# Minibinder substitutions against a phage gp6-like head-tail connector protein

The target was a phage gp6-like head-tail connector protein.

Target sequence: MDESLKTEIIESTKEDFPDLSEERITNLLEIILLEIESYNTCKNDISWEKLKSVISEVLYKIIKNESEKTVSSVRRGDTTISYASTTNDVSELLLGYDDLIRRVIGCGGLEFF

Starting minibinder: HLSASMRRRIIRILEFLIEIAKQYIEENERLMEEFGFKNEFYLENQRILMRILRRLRDMLRALKAAQ

The predicted pose of the binder on its target:
């Protein structure tokens, strides 16, 4: 991803969440980029500019979810420990943008639907 | 051409493998947090795990769409 685009997303996010450290925003952004790269099975050049709004929205949503300080669930009895991870949370959020991401990357994973 | 019972069995196997992949992702993420997000070894592990998870989800979606 182009550094100027990354900087733009980080600065916009700092305006929305001024109390959040830039380091944390950057780490969350890196997780989002890793998840989007998982769609790139054919090693195309990713048109990151076309994904800017998806990235920014997912970053906003994941930060909002983190504002809930409580681990989402621990099931009593069977002791289902929350396996909550930021990477898995981001993966779940991106499912809502799956068609757009696949169209932008163009690796053809959608022909099975 | 799969029977309905065989399709359901394969779906359950894929759902199981997806949960295992999520557990590996959680464990590797803890290592990334401990050793820093710039550690190339753990970053590469996470890329591989996420590709595996994505492929499993794609197979599951394709199988469910054939119903």
């Amino acid at each position: 991803m182009d550094e100027s685009l990354k900087t733009e997303i980080i600065e916009s996010t700092k305006e929305d969440f001024p109390d959040l450290s830039e380091e944390r925003i950057t780490n969350l952004l890196e997780i989002i980029l890793l998840e989007i790269e998982s769609y790139n099975t054919c090693k195309n050049d990713i048109s990151w500019e076309k994904l800017k709004s998806v990235i920014s929205e997912v970053l906003y949503k994941i930060i909002k979810n983190e504002s809930e300080k409580t681990v989402s669930s621990v099931r009593r009895g069977d002791t289902t420990i929350s396996y909550a991870s930021t990477t898995n949370d981001v993966s779940e959020l991106l499912l809502g943008y799956d068609d757009l991401i696949r169209r932008v990357i163009g690796c053809g994973g959608l022909e099975f639907f | 051409h799969l029977s309905a019972s065989m399709r359901r069995r394969i779906i359950r196997i894929l759902e199981f493998l997806i949960e295992i992949a999520k557990q590996y992702i959680e464990e590797n993420e803890r290592l990334m947090e401990e050793f820093g997000f710039k550690n190339e070894f753990y970053l590469e592990n996470q890329r591989i795990l996420m590709r595996i998870l994505r492929r499993l989800r794609d197979m599951l979606r394709a199988l469910k769409a054939a119903q």

All structures and binding outcomes here were predicted by computer rather than measured.

## Step 1: L53R and R54M

Checked in silico, L53R with R54M looked like an upgrade, and this variant became the current lead. In the binder's second helix, Leu53 had only grazed the target's Asn88 and Ser91, whereas Arg53 formed a salt bridge with target Glu35 and a hydrogen bond to Asn88. Next door, Arg54 had bridged to Glu35 and hydrogen-bonded to target Ser38 and Tyr39; Met54 simply rested against Ser38 and Tyr39. The positive charge serving Glu35 thus moved to a position that also reached Asn88, which may explain the gain.

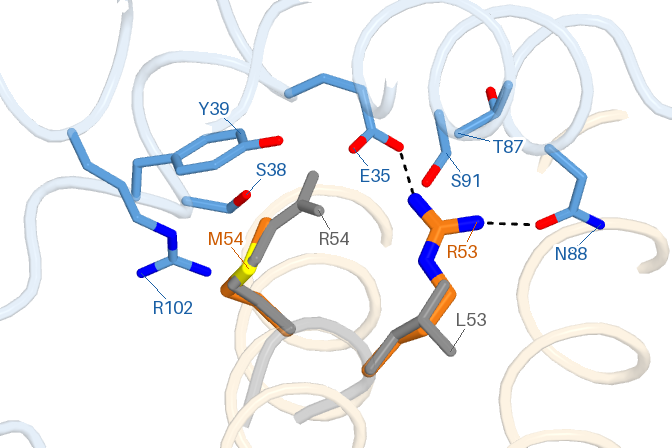
L53R and R54M, with old side chains in gray, new ones in orange and target residues, including Glu35, Ser38, Tyr39 and Asn88, in blue. The close-ups each come from a single predicted structure, whose polar contacts are dashed; the description keeps to bonds found in a majority of the models.

## Step 2: F37I and M50N

F37I with M50N seemed to diminish predicted affinity, so the current lead stayed. In the binder's loop, Phe37 had lain against target Asn27 and Ile31, while Ile37 met Asn27 and Glu30. In the second helix, Met50 had packed against target Leu34, Glu35 and Thr87, and Asn50 replaced this with a hydrogen bond to Glu35. Binder Lys22 also lost its salt bridge to target Glu92. A polar contact was probably poor compensation for uncovering the hydrophobic Ile31 and Leu34.

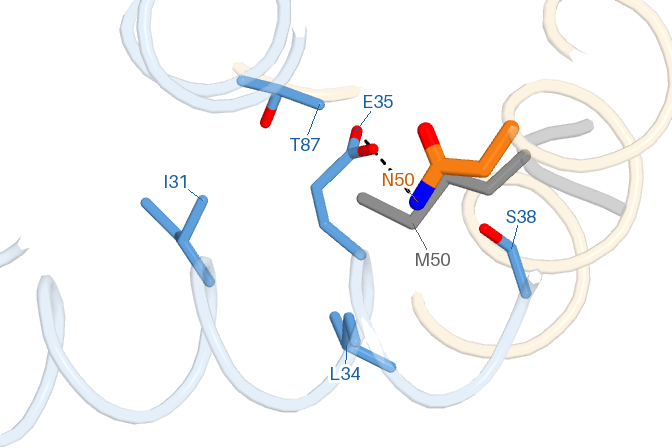
M50N beside target Ile31, Leu34, Glu35 and Thr87.

## Step 3: K22R and R53H

Taken as a pair, K22R and R53H appeared to disfavor modelled binding and were not kept. In the first helix, Arg22 reproduced the contacts of Lys22: packing and a backbone hydrogen bond with target Asn88, and a salt bridge with Glu92. His53, however, lost the arginine's bonds to target Glu35 and Asn88 and merely brushed Ser91. The shorter, mostly neutral histidine was therefore the likelier cause.

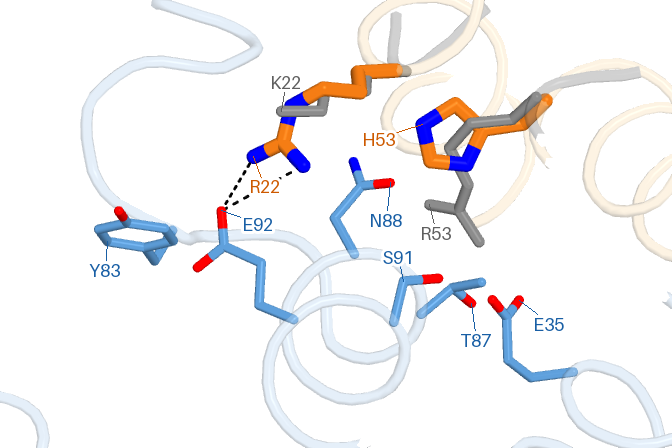
K22R and R53H with target Glu35, Asn88, Ser91 and Glu92.

## Step 4: I25R and R61L

Following I25R and R61L, the binder was expected to hold the target far less tightly, and both were dropped. In the current lead, Ile25 of the first helix sat against target Thr87, and Arg61 of the second paired with target Asp98, close to the like-charged Arg102. The variant could not be placed reliably. Crowding a charge into a packing site or removing the salt bridge could each have hurt.

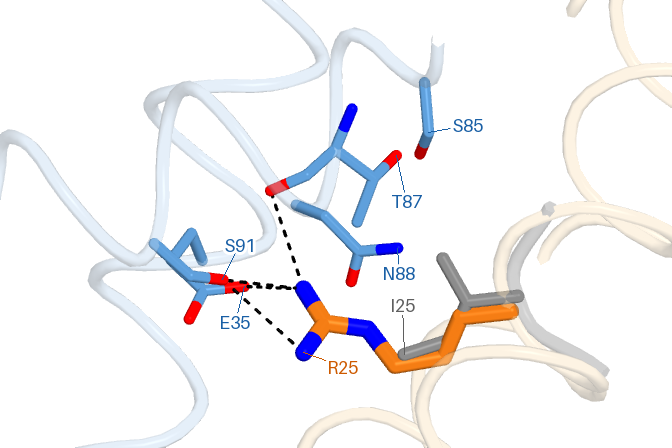
I25R near target Ser85, Thr87 and Asn88.

## Step 5: M50F and R51Q

In silico, M50F with R51Q looked like a downgrade, leaving the current lead in place. Phe50 kept the methionine's contacts with target Leu34, Glu35 and Thr87 and added Ser38, while Gln51, like Arg51 before it, hardly reached the target. Among other shifts, binder Arg53 gained a hydrogen bond to target Ser91, and binder Gln46 lost its hydrogen bond to Thr87. The rigid ring may have disturbed its neighbors, but the contacts did not clearly explain the decline.

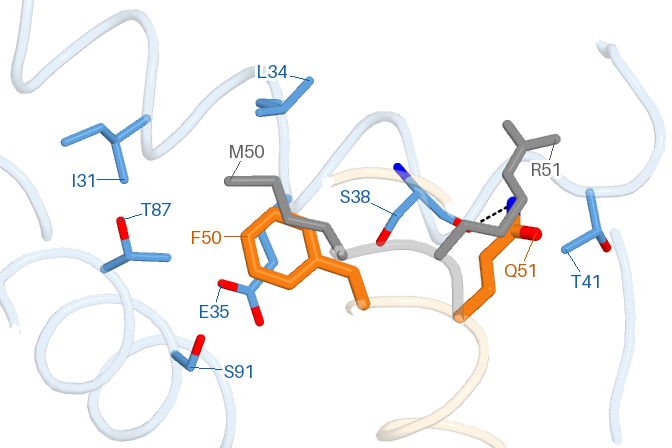
M50F and R51Q with target Leu34, Glu35, Ser38, Thr41 and Thr87.

## Step 6: F37L and R53N

F37L with R53N seemed to diminish computed affinity sharply and was discarded. No dependable pose emerged, so only the old contacts offered clues. Asparagine lacked the charge and length with which binder Arg53 linked target Glu35 and Asn88, and leucine offered less surface than binder Phe37 to target Asn27 and Ile31. Either loss could have contributed.

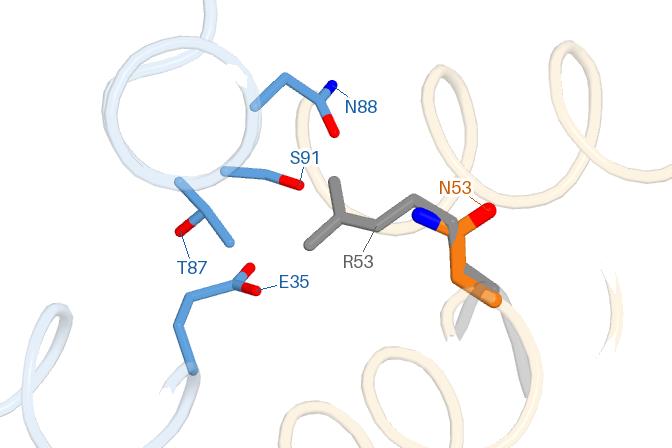
R53N, laid onto the earlier design's pose, with target Glu35, Thr87, Asn88 and Ser91.

## Step 7: M50W

Taken on its own, M50W appeared to disfavor binding strongly in the prediction, and the current lead retained Met50. That flexible side chain had fitted among target Leu34, Glu35 and Thr87. The tryptophan variant had no trustworthy pose, but as this was the sole substitution, a reasonable inference was that the site could not accommodate so large and rigid a ring system.

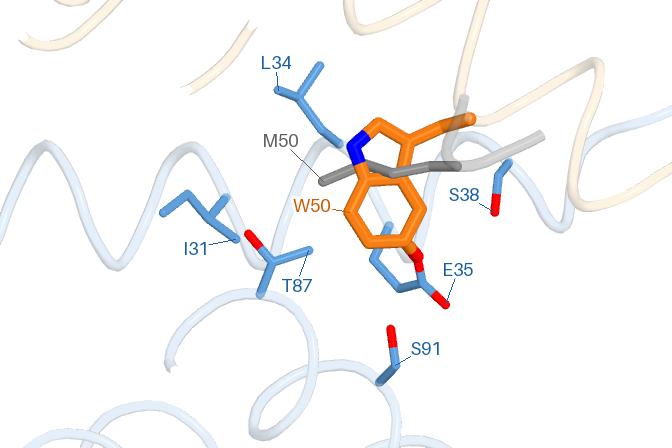
M50W among target Leu34, Glu35, Ser38 and Thr87.

## Step 8: R47M and M50H

After R47M and M50H, the binder was predicted to bind much less tightly, and neither was carried forward. Both original residues, on successive turns of the second helix, had touched target Leu34, with Met50 also reaching Glu35 and Thr87. The new contacts could not be established. A polar ring plausibly suited this packing site poorly, although the loss of Arg47's charge near an acidic stretch of the target may also have mattered.

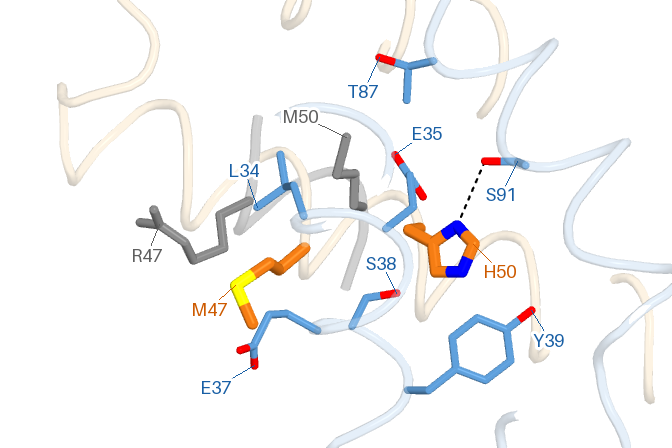
R47M and M50H beside target Leu34, Glu35, Glu37 and Thr87.

## Step 9: I25G and R55H

Checked computationally, I25G with R55H looked like a major downgrade and was set aside. The binder's placement became uncertain. Its Arg55, in the second helix, had only skimmed target Thr41, whereas its Ile25 had packed against Thr87. Suspicion fell mainly on glycine, which removed that packing side chain and tends to destabilize helices, though the substitutions were not tested separately.

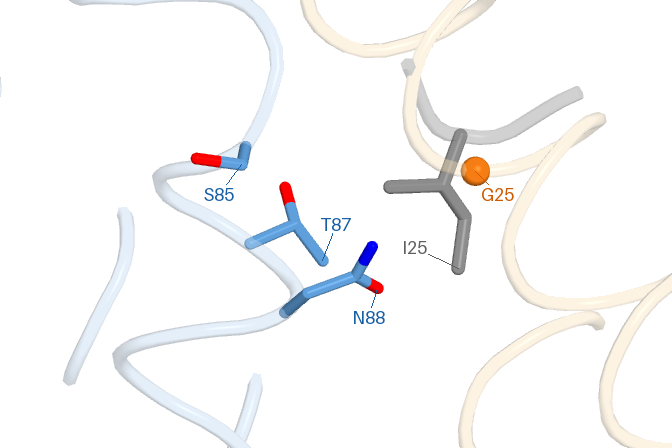
I25G opposite target Ser85, Thr87 and Asn88.

## Step 10: F37V and R53A

F37V with R53A seemed to reduce predicted affinity greatly, so the current lead stood. There was no reliable complex to inspect. Alanine could not replace binder Arg53's bonds to target Glu35 and Asn88, and valine was much smaller than the loop phenylalanine that covered target Asn27 and Ile31. As in step 6, both sites were probably weakened at once.

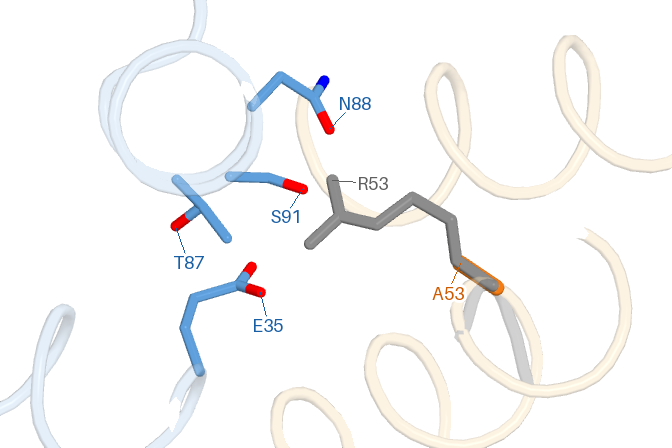
R53A, overlaid on the earlier design's pose, with target Glu35, Asn88 and Ser91.

## Step 11: E26L, E29Q and Q46H

Taken together, E26L, E29Q and Q46H appeared to disfavor modelled binding and were not adopted. In the current lead's first helix, Glu26 leaned on target Ser85, and Glu29 hydrogen-bonded to Ser85, Thr86 and Thr87, including the backbone of the threonines. Gln46 bonded to Thr87 from the binder's second helix. The variant's pose was unresolved, but glutamine is a weaker hydrogen-bond acceptor than glutamate, so this polar network may have loosened.

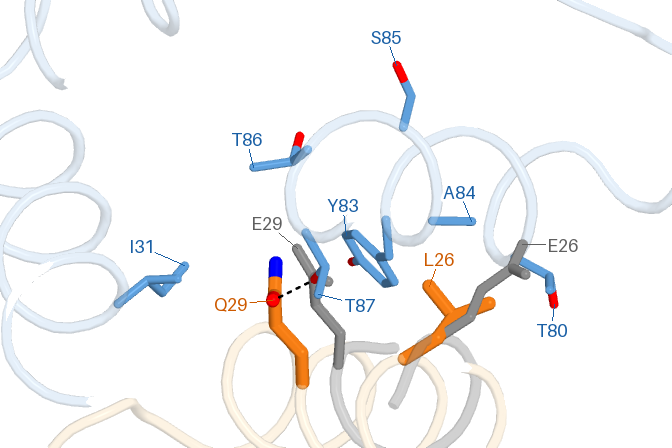
E26L and E29Q along target Tyr83, Ala84, Ser85, Thr86 and Thr87.

## Step 12: E26T, F37L and R53H

With E26T, F37L and R53H, the binder was expected to bind far more weakly, and the current lead was unchanged. These substitutions altered the residues facing target Ser85, Asn27 and Ile31, and Glu35 and Asn88, respectively, and no convincing pose resulted. R53H had accompanied a smaller decline in step 3, suggesting an added cost from the smaller loop residue or from threonine, a poor helix former.

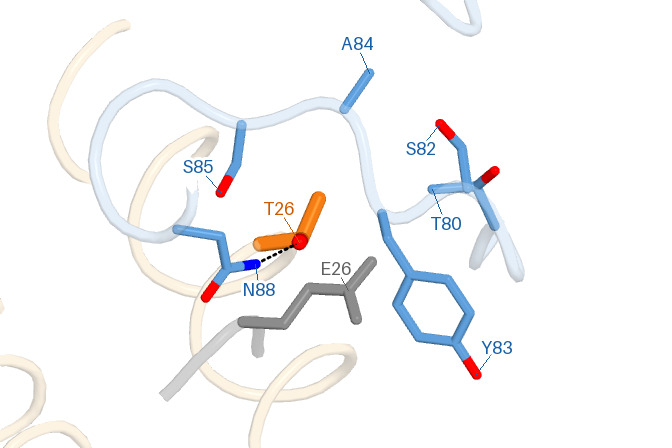
E26T near target Tyr83, Ala84 and Ser85.

## Step 13: R47D

In silico, R47D looked like a severe downgrade and was rejected. Binder Arg47 had lain against target Leu34 and, in the starting design, had also formed a salt bridge with target Glu37. Although the variant could not be positioned with confidence, the short, negative aspartate presumably gave up the packing and was repelled by Glu37.

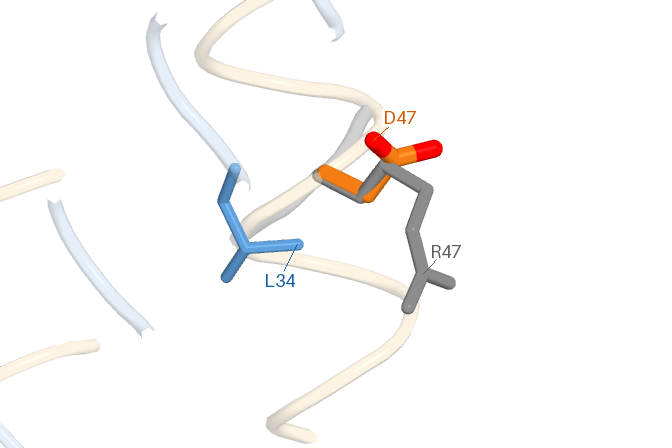
R47D, laid onto the earlier design's pose, beside target Leu34.

## Step 14: Q46L, R47Y and M59L

Q46L, R47Y and M59L seemed to cut computed affinity steeply, and none was kept. All lay in the second helix, and their new contacts were indeterminate. Leucine could not supply Gln46's hydrogen bond to target Thr87, and tyrosine replaced the flexible, charged Arg47 beside target Leu34. Binder Met59 had made no consistent contact, so it was the least likely contributor.

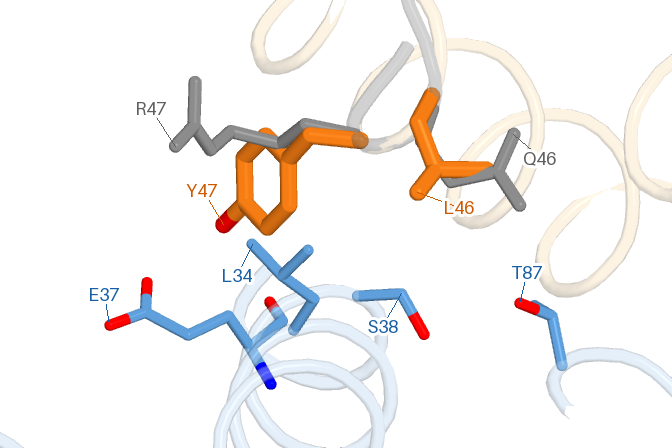
Q46L and R47Y, overlaid on the earlier design's pose, with target Leu34, Glu37, Ser38 and Thr87.

## Step 15: M50V, R51N and M54Y

As a set, M50V, R51N and M54Y appeared to favor predicted binding, and the variant became the current lead. Val50 kept packing against target Leu34 and Glu35 but no longer reached Thr87. Asn51 settled against target Ser38, which Arg51 had only grazed, and Tyr54 extended the methionine's contacts with Ser38 and Tyr39 to Thr41.

Elsewhere, binder Gln46 picked up target Leu34, binder Arg55 met Thr41, and binder Arg53 gained a hydrogen bond to Ser91, though binder Lys22 lost its salt bridge to Glu92. Smaller residues at 50 and 51 may have let the helix seat more closely, but no single substitution could be credited.

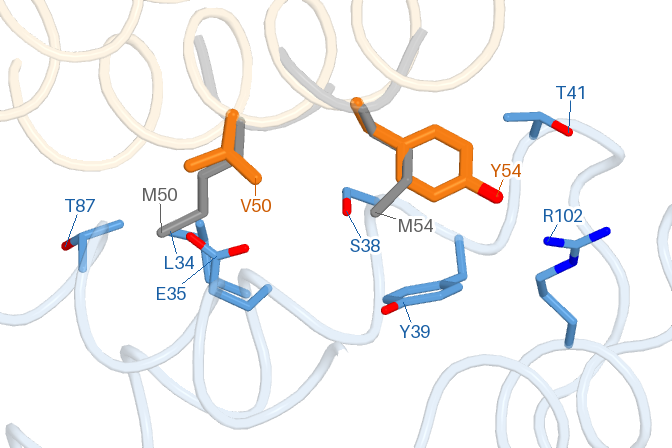
M50V and M54Y against target Leu34, Glu35, Ser38, Tyr39 and Thr41.

## Step 16: R53N and R55Y

Following R53N and R55Y, the binder was predicted to bind far less tightly, so the step 15 design remained the current lead. Its Arg53 tied together target Glu35, Asn88 and Ser91, and its Arg55 rested on Thr41. The variant gave no credible pose. Loss of the Arg53 bonds was the probable cause, since every variant that removed this arginine had fared worse, albeit always alongside other substitutions.

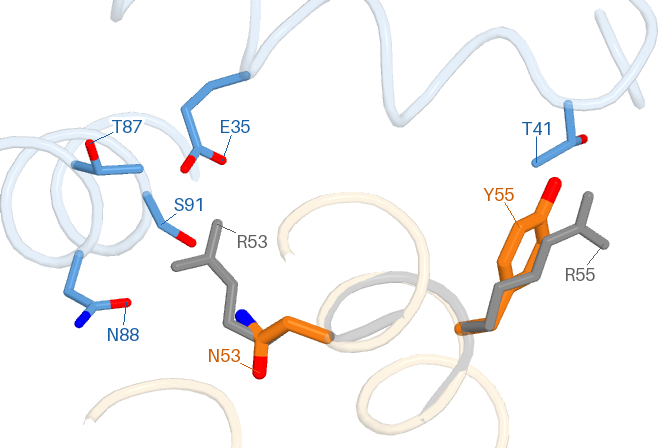
R53N and R55Y, laid onto the earlier design's pose, with target Glu35, Thr41, Asn88 and Ser91.

## Step 17: Y54R

Checked in silico, Y54R looked like an upgrade and was carried forward. The restored arginine packed against target Ser38 and Tyr39, as tyrosine had, but also hydrogen-bonded to them and joined binder Arg53 in pairing with target Glu35. These bonds apparently outweighed the nearby positive charge of target Arg102 and the loss of Thr41 packing by binder positions 54 and 55. In hindsight, the gain in step 1 probably came from L53R rather than R54M.

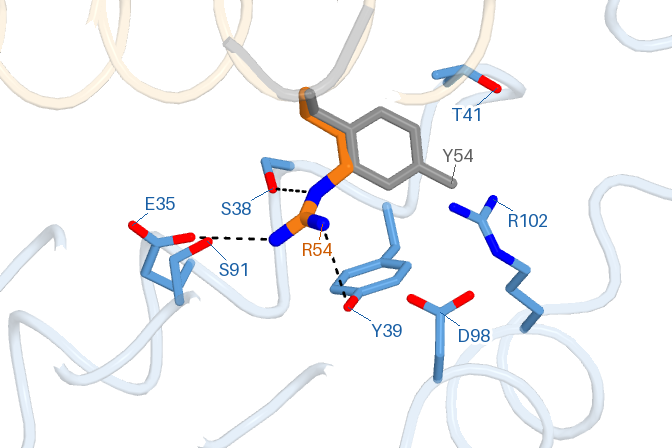
Y54R with target Glu35, Ser38, Tyr39, Thr41 and Arg102.

## The final design

The step 17 design was the best overall. It differed from the start by M50V, R51N and L53R, and was predicted to bind far better, with a confidently modelled interface.

Final sequence: HLSASMRRRIIRILEFLIEIAKQYIEENERLMEEFGFKNEFYLENQRILVNIRRRLRDMLRALKAAQ

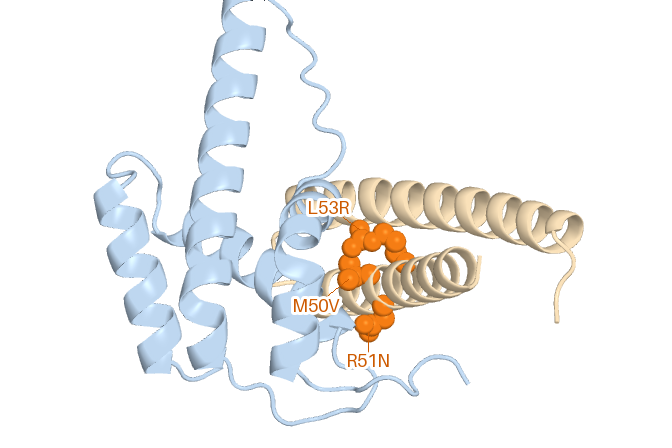
The whole final complex, with the target in pale blue, the binder in pale orange and the side chains changed by M50V, R51N and L53R as orange spheres.

## What this target wanted from a binder

The predictions favored arginine at both binder positions 53 and 54, sharing target Glu35, with Arg53 also reaching Asn88 and Ser91 and Arg54 reaching Ser38 and Tyr39. They favored a modest, nonaromatic hydrophobic residue at 50, valine or methionine, against target Leu34 and Glu35, and a long positive side chain at 47 near target Glu37.

The best design also kept hydrophobic packing from binder Ile25 onto target Thr87 and Asn88, and from binder Phe37 onto target Asn27 and Ile31. Binder Glu29 and Gln46 supplied hydrogen bonds to the target's Ser85–Thr87 stretch, binder Lys22 contacted Asn88, and binder Arg61 paired with Asp98, though these positions were only varied in combinations. The salt bridges from binder Arg57 and Asp58 to target Glu92 and Arg102, respectively, were never tested.

The predictions most clearly disfavored tryptophan at 50 and aspartate at 47. Combined substitutions also argued against other rings or polar residues at 50, shorter residues in place of Arg53, glycine or arginine at 25, and smaller aliphatic residues at 37.